Researcher: A tryptophan on a strand, with a second tryptophan close by, marks this site on the molybdenum cofactor biosynthesis protein MoaE from Prochlorococcus. The binder is an 80-residue helical miniprotein.

The target sequence is MDNLRIKFRILEETFNPYKEFELWEKVNKNSANSLFIGRVRPFDQFGNDLKKLEIVHYKGMTENYIKRYLMKISEKQDDLCIFLLHRIGFIYPNEPIILIAVSANHRGIANKYLQEILEFTKYKVPFWKKEWTLKGSSWVKKNTELGFKL

The starting binder is SGKSLLEVVEDAVKEVKELGKPIDKVIKDLEKYLKEGKKTSPEAKEYVEEFIKQVKKHKDAPQEQKNKPLELVKEIIENN

Predicted complex (target, then binder):
């Protein structure tokens, strides 16, 4: 889904987040940009070497839910431009999973909405994650922590 | 006659959250409702069908992870 202020896609194949951000940034004239890149960790939730991460979602429903959320945000803030890429399927260690970029005229707005979109994708969107190792597979029950309290 | 799809999904969410109803039994209830061919929006029907499909495909997933998407189905249908 693309419009003037929102670029959003769910992907099965890998992508280069730096190239994607560069291309997107060229068409945005706002003063502030914020960027988040999430990658597959090289180990599972138990500390074993990870062979691959599997991400499952609800086709159609996931896309619609994310689109509606992003549209609601952009209506609240008229200078906001949003870029969101999220992978599904099999993703290998150190490959990118997610790219979020937010452009606004003021840095506080860009950073605020980057964090809000990130928390939304982690806690509200039903991405199921399964970790594959030499010992077998296990579903990830809890999201990774923010690392600090907001 | 009877309940709308939204009402059935609302009841299902409540039964899972408050009564601990297994998601597999919820799936059967939803399948029964869809099979009866009652009026539903095509979009709402499509989302419920996708929910059923993924839960059945990934039976080994934790119950808690299966329950959360049911709440999402309700939310999406409710806001249409």
């Amino acid at each position: 889904m693309d419009n003037l202020r929102i670029k959003f896609r769910i992907l099965e194949e890998t992508f280069n987040p730096y190239k994607e951000f560069e291309l997107w940034e060229k068409v945005n004239k706002n003063s502030a940009n914020s960027l988040f890149i999430g990658r597959v960790r090289p180990f599972d939730q138990f500390g074993n070497d990870l062979k691959k991460l599997e991400i499952v979602h609800y086709k159609g429903m996931t896309e619609n839910y994310i689109k509606r959320y992003l549209m609601k945000i952009s209506e609240k803030q008229d200078d906001l431009c949003i870029f969101l890429l999220h992978r599904i399927g099999f993703i290998y260690p150190n490959e990118p999973i997610i790219l979020i970029a937010v452009s606004a005229n003021h840095r506080g707005i860009a950073n605020k909405y980057l964090q809000e979109i990130l928390e939304f994708t982690k806690y509200k969107v039903p991405f199921w994650k399964k970790e594959w190792t030499l010992k077998g597979s296990s579903w990830v029950k809890k999201n990774t922590e923010l690392g600090f309290k907001l | 006659s009877g309940k709308s799809l939204l009402e059935v999904v609302e009841d299902a969410v409540k039964e899972v959250k408050e009564l601990g109803k297994p998601i597999d039994k919820v799936i059967k209830d939803l399948e029964k409702y869809l099979k009866e061919g009652k009026k539903t929006s095509p979009e709402a029907k499509e989302y419920v069908e996708e929910f059923i499909k993924q839960v059945k495909k990934h039976k080994d997933a934790p119950q808690e992870q299966k329950n959360k998407p049911l709440e999402l189905v309700k939310e999406i249908i409710e806001n249409n």

Modeller: All structures and outcomes here are computed predictions, and none is a measurement. Each variant is compared with the template, the best design so far, and every mutation is in the binder.

Researcher: What do E43R in helix 3 and V73R in helix 4 do?

Modeller: The variant ranks about the same, so the template stays. E43 only grazes target N64, while V73 rests on target M61. Neither arginine finds a lasting partner, though new contacts elsewhere, with target P126 and R68, may compensate.

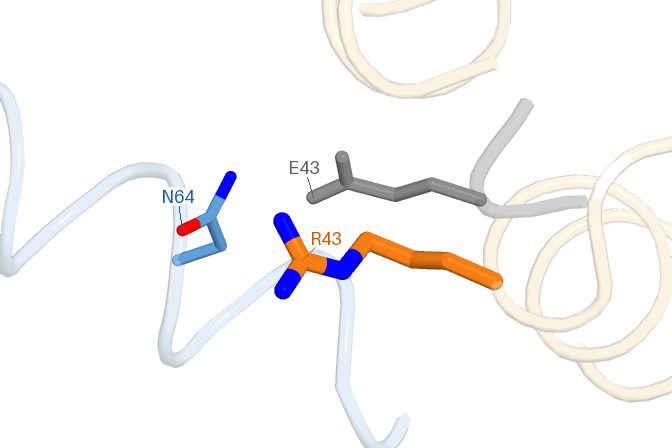
E43R is shown near target N64, with the old side chain gray, the new one orange and target residues blue. These views use one predicted model apiece and draw its polar contacts as dashes; only those that persist from model to model count as bonds in the text.

Researcher: And Q54M in helix 3 with I76V in helix 4?

Modeller: That pair ranks worse. Methionine extends the glutamine's contact with target Y58 to V56 and H57, but the shorter valine leaves target M61. Binder E50 also loses target K59, and binder Y47 loses target G60. Either mutation could be responsible.

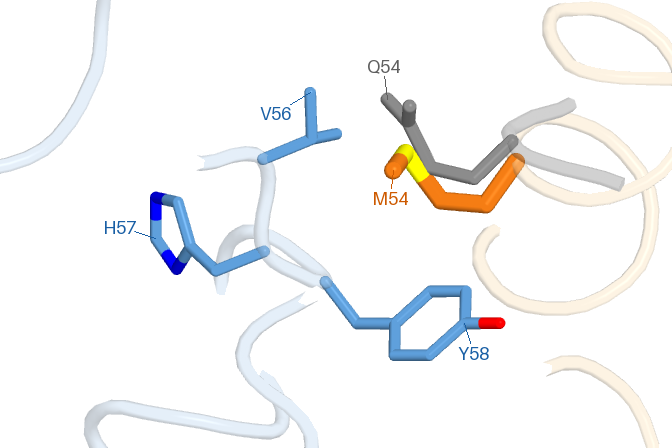
Q54M is shown with target V56, H57 and Y58.

Researcher: What about Q54F, together with K68M in helix 4?

Modeller: They are predicted to weaken binding greatly. In the template, Q54 lies against target Y58, and K68 touches target K124 and hydrogen-bonds to the backbone of Y123. Methionine cannot donate that bond, but the variant has no reliable placement, so the cause is unclear.

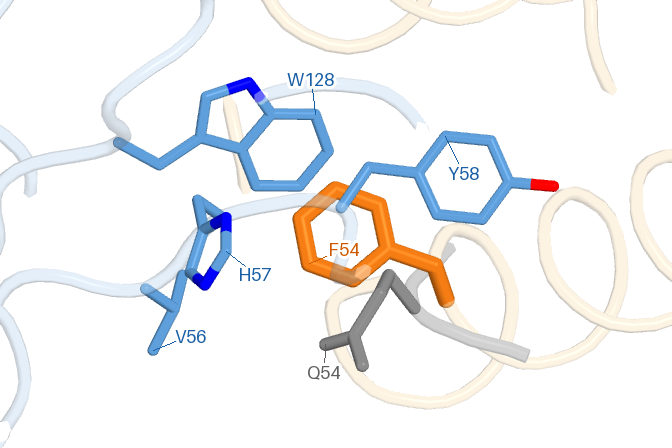
Q54F is shown with target V56, H57, Y58 and W128.

Researcher: How does D60M fare, in the loop between those helices?

Modeller: It ranks far worse. D60 forms a salt bridge with target K130 and both touches and hydrogen-bonds to target W139. With methionine the binder cannot be placed confidently, which suggests that a hydrophobic chain is a poor substitute for those polar interactions.

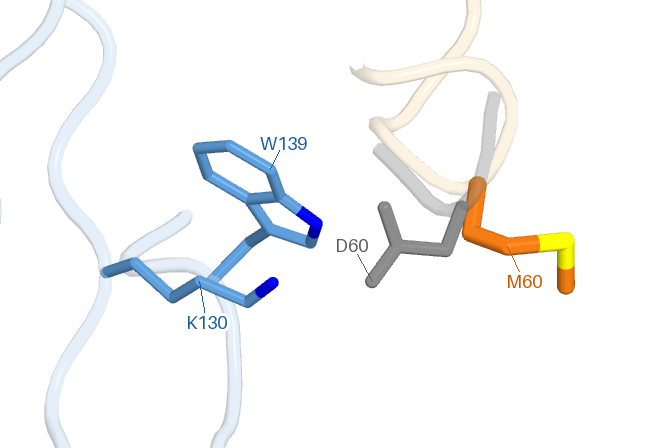
D60M is shown beside target K130 and W139.

Researcher: Suppose Y47Q in helix 3 comes with H58N in the loop.

Modeller: The combination is expected to hurt. Y47 covers target G60 and M61, while H58 nestles among target V56, W128 and W139. Replacing both rings with amides plausibly costs packing surface, but the new binding geometry is uncertain and the effects cannot be separated.

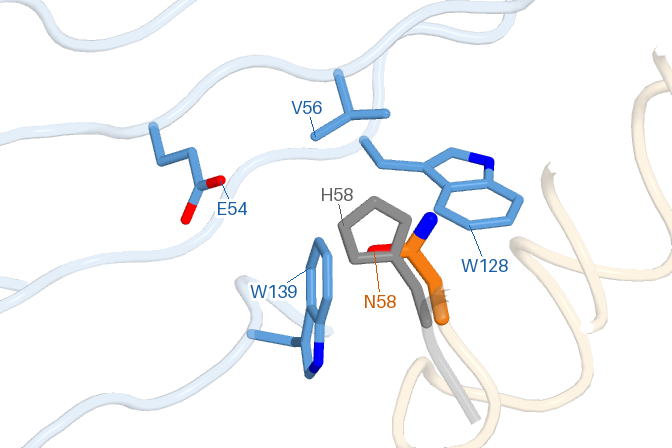
H58N is shown among target E54, V56, W128 and W139.

Researcher: What happens with D60N?

Modeller: It is predicted to bind more weakly. Asparagine has nearly the shape of aspartate without its charge. It loses the salt bridge to target K130 and merely brushes W139, so polarity alone seems insufficient here.

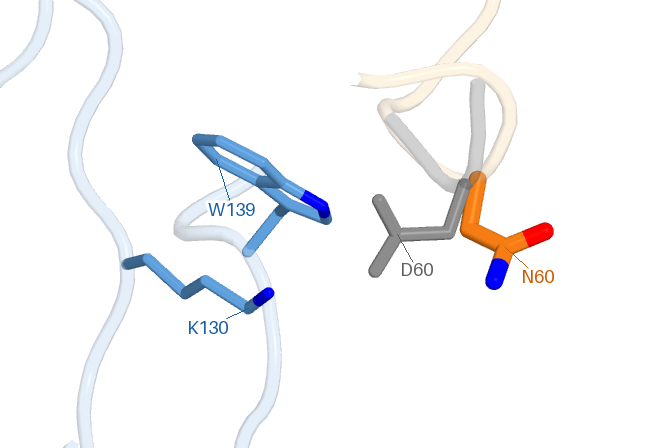
D60N is shown beside target K130 and W139.

Researcher: And H58M by itself?

Modeller: That is expected to hurt badly. Histidine fits against target V56 and both tryptophans, whereas the methionine variant yields no dependable complex. A flat, partly polar ring may suit this aromatic patch better than a flexible chain.

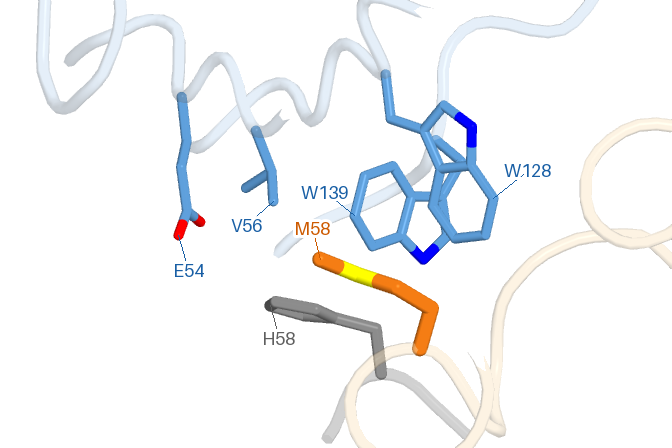
H58M is shown among target E54, V56, W128 and W139.

Researcher: What comes of Q65H and P69A, both in helix 4?

Modeller: The variant ranks better and becomes the template. Histidine keeps the hydrogen bond to the backbone of target V140 and lies against W128, where Q65 had a backbone hydrogen bond. Alanine retains target Y58 but gives up the proline's contacts with P126 and W128, and binder I76 gains target N64. Ring packing or a more regular helix without proline could explain the gain, but neither mutation is tested alone.

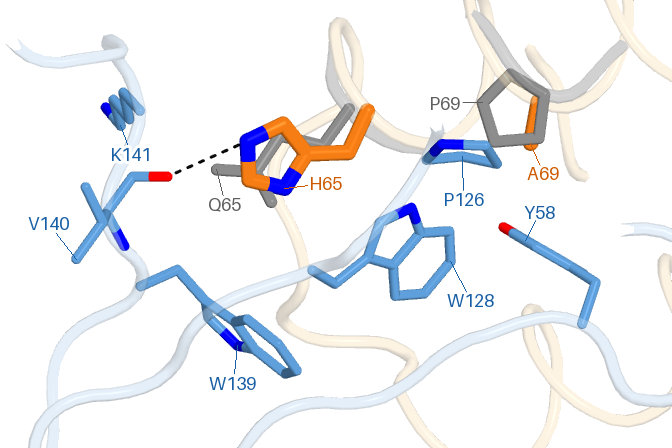
Q65H and P69A are shown with target Y58, P126, W128 and V140.

Researcher: How about E50N in helix 3?

Modeller: It is predicted to bind far more weakly. E50 lies along target Y58 and K59 and hydrogen-bonds to the K59 backbone. Asparagine, shorter and neutral, hardly reaches either. A new bond from binder Q54 to the backbone of target H57 apparently cannot make up for that.

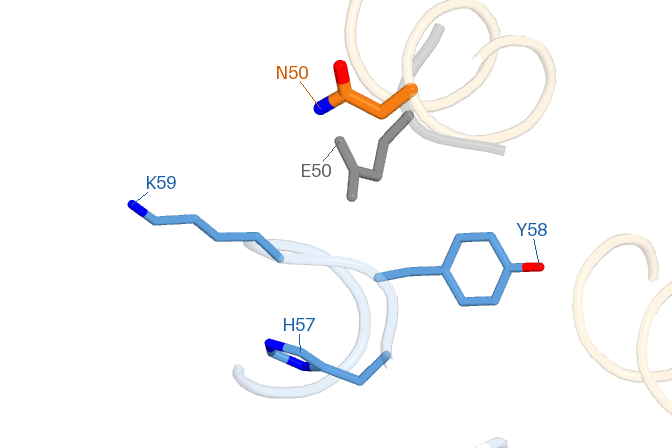
E50N is shown with target H57, Y58 and K59.

Researcher: And I23V in helix 2 with V73L in helix 4?

Modeller: Together they are predicted to strengthen binding, and both carry forward. Position 23 has no lasting target contact before or after, and leucine meets target M61 just as valine does. It may fill that hydrophobic space better, but the contacts do not reveal which mutation matters.

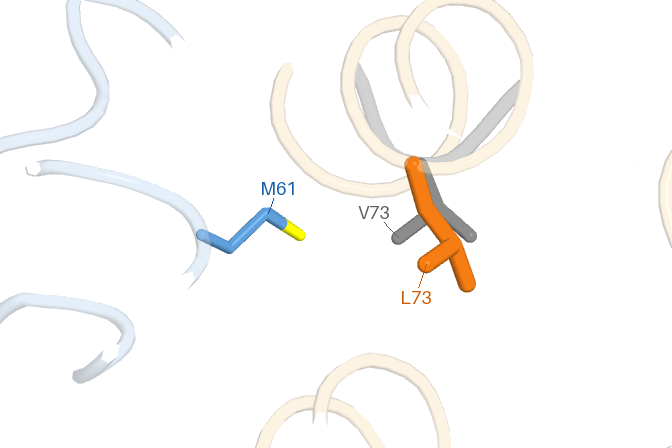
V73L is shown next to target M61.

Researcher: What does the neighbouring L72V do?

Modeller: It is expected to help, and it joins the template. Valine keeps the leucine's partners, target M61, Y65 and P126. Further along, binder E75 gains target Y65, and binder I76 trades target M61 for R68. The smaller side chain may let helix 4 settle more favorably against the target helix.

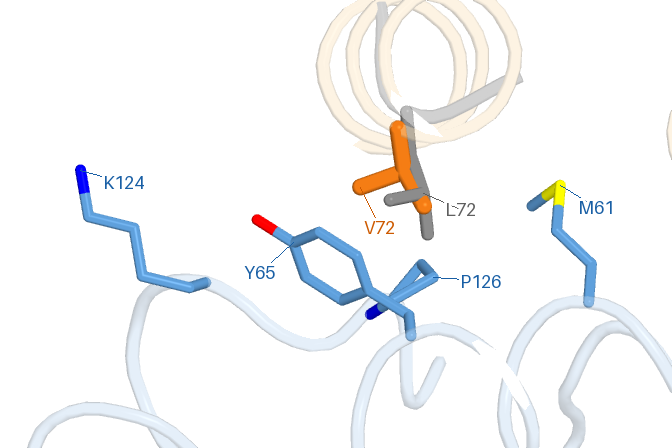
L72V is shown with target M61, Y65, K124 and P126.

Researcher: How does K68L compare?

Modeller: It ranks about level and is not kept. The lysine's hydrogen bond to the backbone of target Y123 gives way to nonpolar contact with K124 and P126. Even with added contacts from binder H65 and A69, this looks like an even trade.

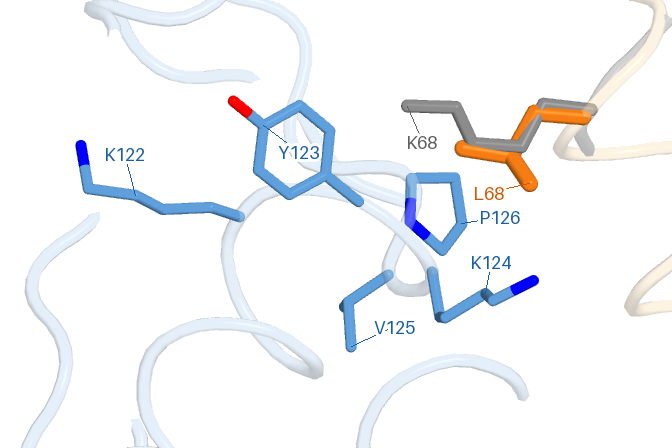
K68L is shown along target K122 through P126.

Researcher: What about P62W in the loop?

Modeller: Predicted binding hardly changes, so proline stays. Tryptophan touches the same target residues, W139 and K141, and adds a hydrogen bond to the W139 backbone. Binder E64 and H65 also engage target K141. However, D60 loses its packing against target W139 and H65 its bond to target V140, perhaps cancelling the gains.

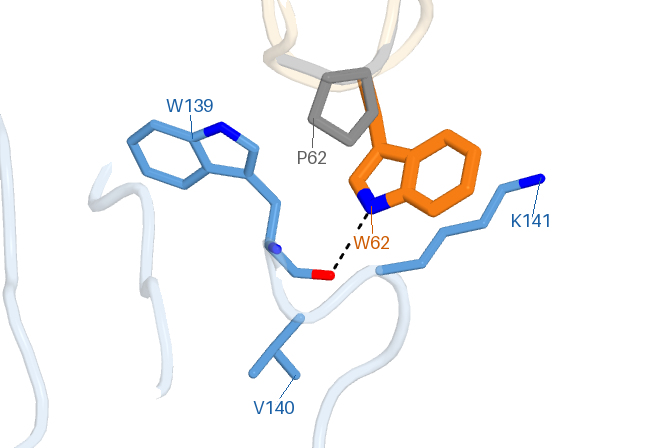
P62W is shown with target W139, V140 and K141.

Researcher: And K68L combined with E49K in helix 3?

Modeller: The ranking is much the same, and neither is adopted. Position 49 does not engage the target with either charge. Leucine again exchanges the bond to target Y123 for contact with K124 and P126.

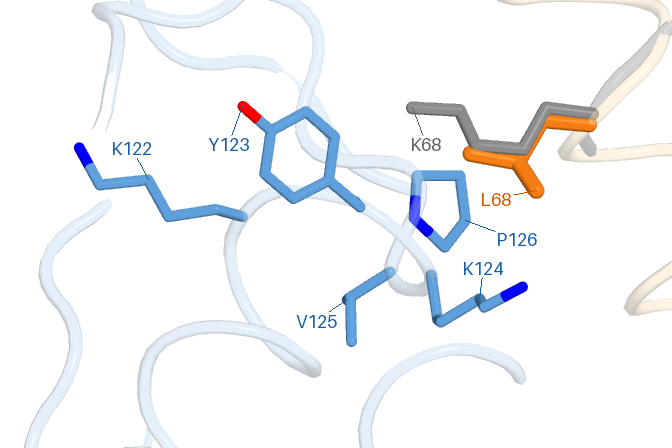
K68L is shown near target Y123, K124 and P126.

Researcher: What follows from A61L in the loop and A69L in helix 4?

Modeller: The variant ranks far worse. A61 tucks against target W128 and W139, and A69 against target Y58. Leucine may crowd one or both spots, although there is no trustworthy arrangement of the complex to confirm it.

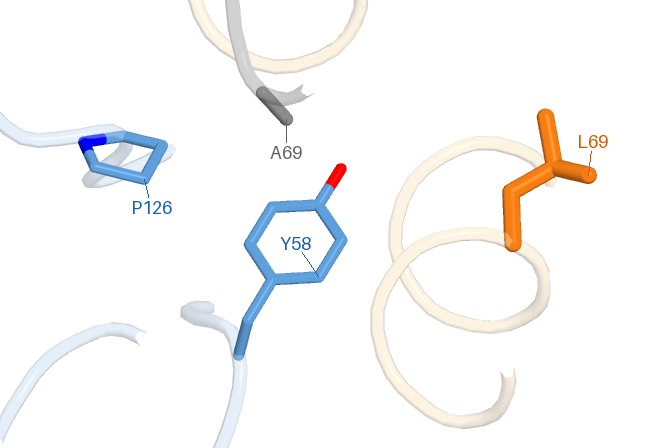
A69L is shown near target Y58 and P126, with the variant laid onto the template's pose.

Researcher: How does K38G fare, in an earlier loop?

Modeller: It is expected to make little difference and is left out. Neither lysine nor glycine holds a contact with the target.

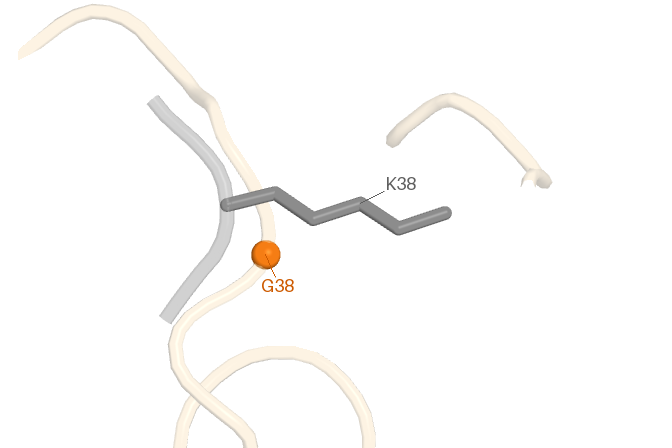
K38G is shown with no target residue close enough to draw.

Researcher: What about E50N with A69Q?

Modeller: That is predicted to weaken binding. Glutamine reaches beyond target Y58 to M61, P126 and W128, but N50 keeps only Y58 and loses K59. Binder Y47 shifts from target G60 and N64 toward Y58. Given its effect alone, E50N is the likelier culprit, and the worth of A69Q remains open.

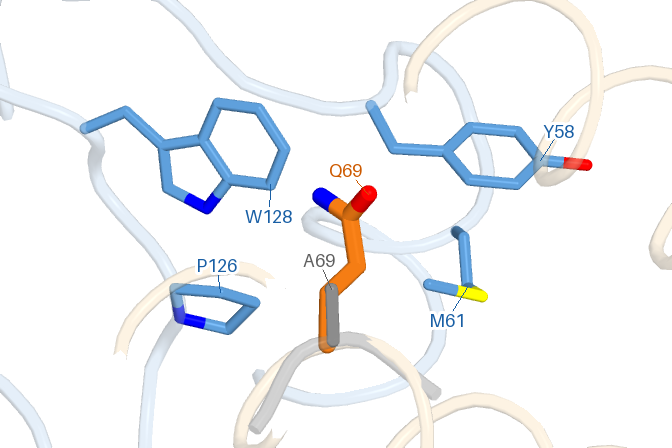
A69Q is shown with target Y58, M61, P126 and W128.

Researcher: And D24E in helix 2?

Modeller: It ranks alongside the template, which stays unchanged. The side chain lengthens and keeps its charge, and neither version has a stable partner on the target.

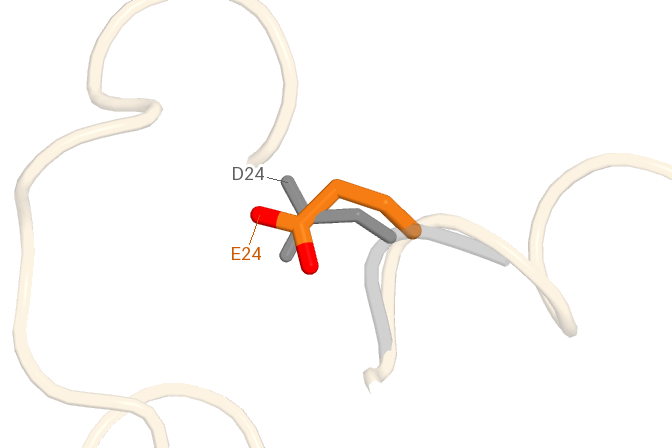
D24E is shown with no target residue in drawing range.

Researcher: What happens when E50N comes with V72L?

Modeller: The pair is expected to hurt greatly. N50 keeps the hydrogen bond to the backbone of target K59 but no longer lies against Y58 or K59. Leucine retains the valine's partners, while binder I76 returns to target M61 and leaves Y65 and R68. The single mutations suggest that both contribute.

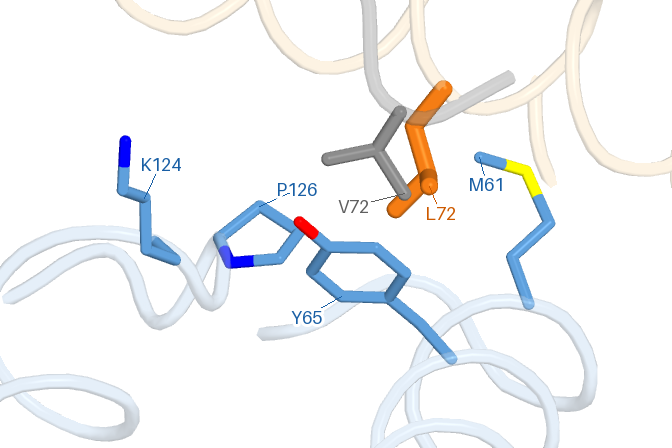
V72L is shown with target M61, Y65, K124 and P126.

Researcher: Which design is best overall?

Modeller: The one carrying I23V, Q65H, P69A, L72V and V73L. It ranks far better than the start, and its interface is predicted with confidence.

Its sequence is SGKSLLEVVEDAVKEVKELGKPVDKVIKDLEKYLKEGKKTSPEAKEYVEEFIKQVKKHKDAPQEHKNKALEVLKEIIENN

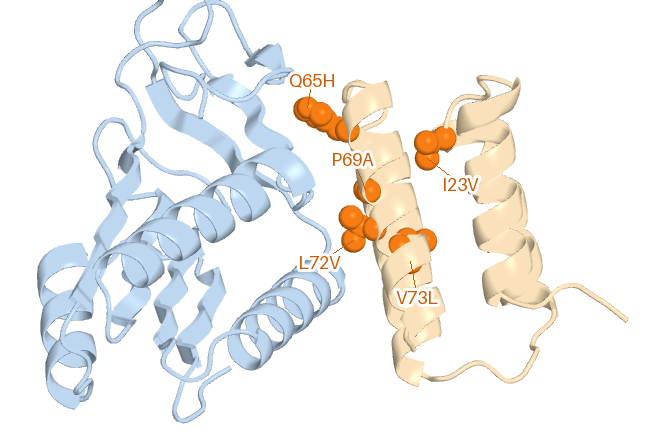
The final complex is shown with the target pale blue, the binder pale orange and the mutated side chains as orange spheres.

Researcher: What does this target want from a binder?

Modeller: Around target W128 and W139, the predictions favor histidine at binder position 58 and aspartate at 60, although the salt bridge to target K130 is absent from the final model. Small A61 sits against both tryptophans, and H65, favored together with A69, adds ring packing while bonding to the target backbone.

Along target Y58 to N64, they favor the reach of glutamate at 50, with binder Y47, F51 and Q54 supplying further contact. Around target M61 and Y65, they favor hydrophobic side chains of fitting size: valine at 72 and leucine at 73, the latter judged only alongside I23V. Binder E75 and I76 extend the interface along that target helix.

Positions 62 and 68 tolerate tryptophan and leucine respectively, without gain. The predictions argue against methionine at 58, methionine or asparagine at 60, asparagine at 50, and leucines at 61 and 69 together. Extra contacts at one position are a poor guide when established ones are lost elsewhere.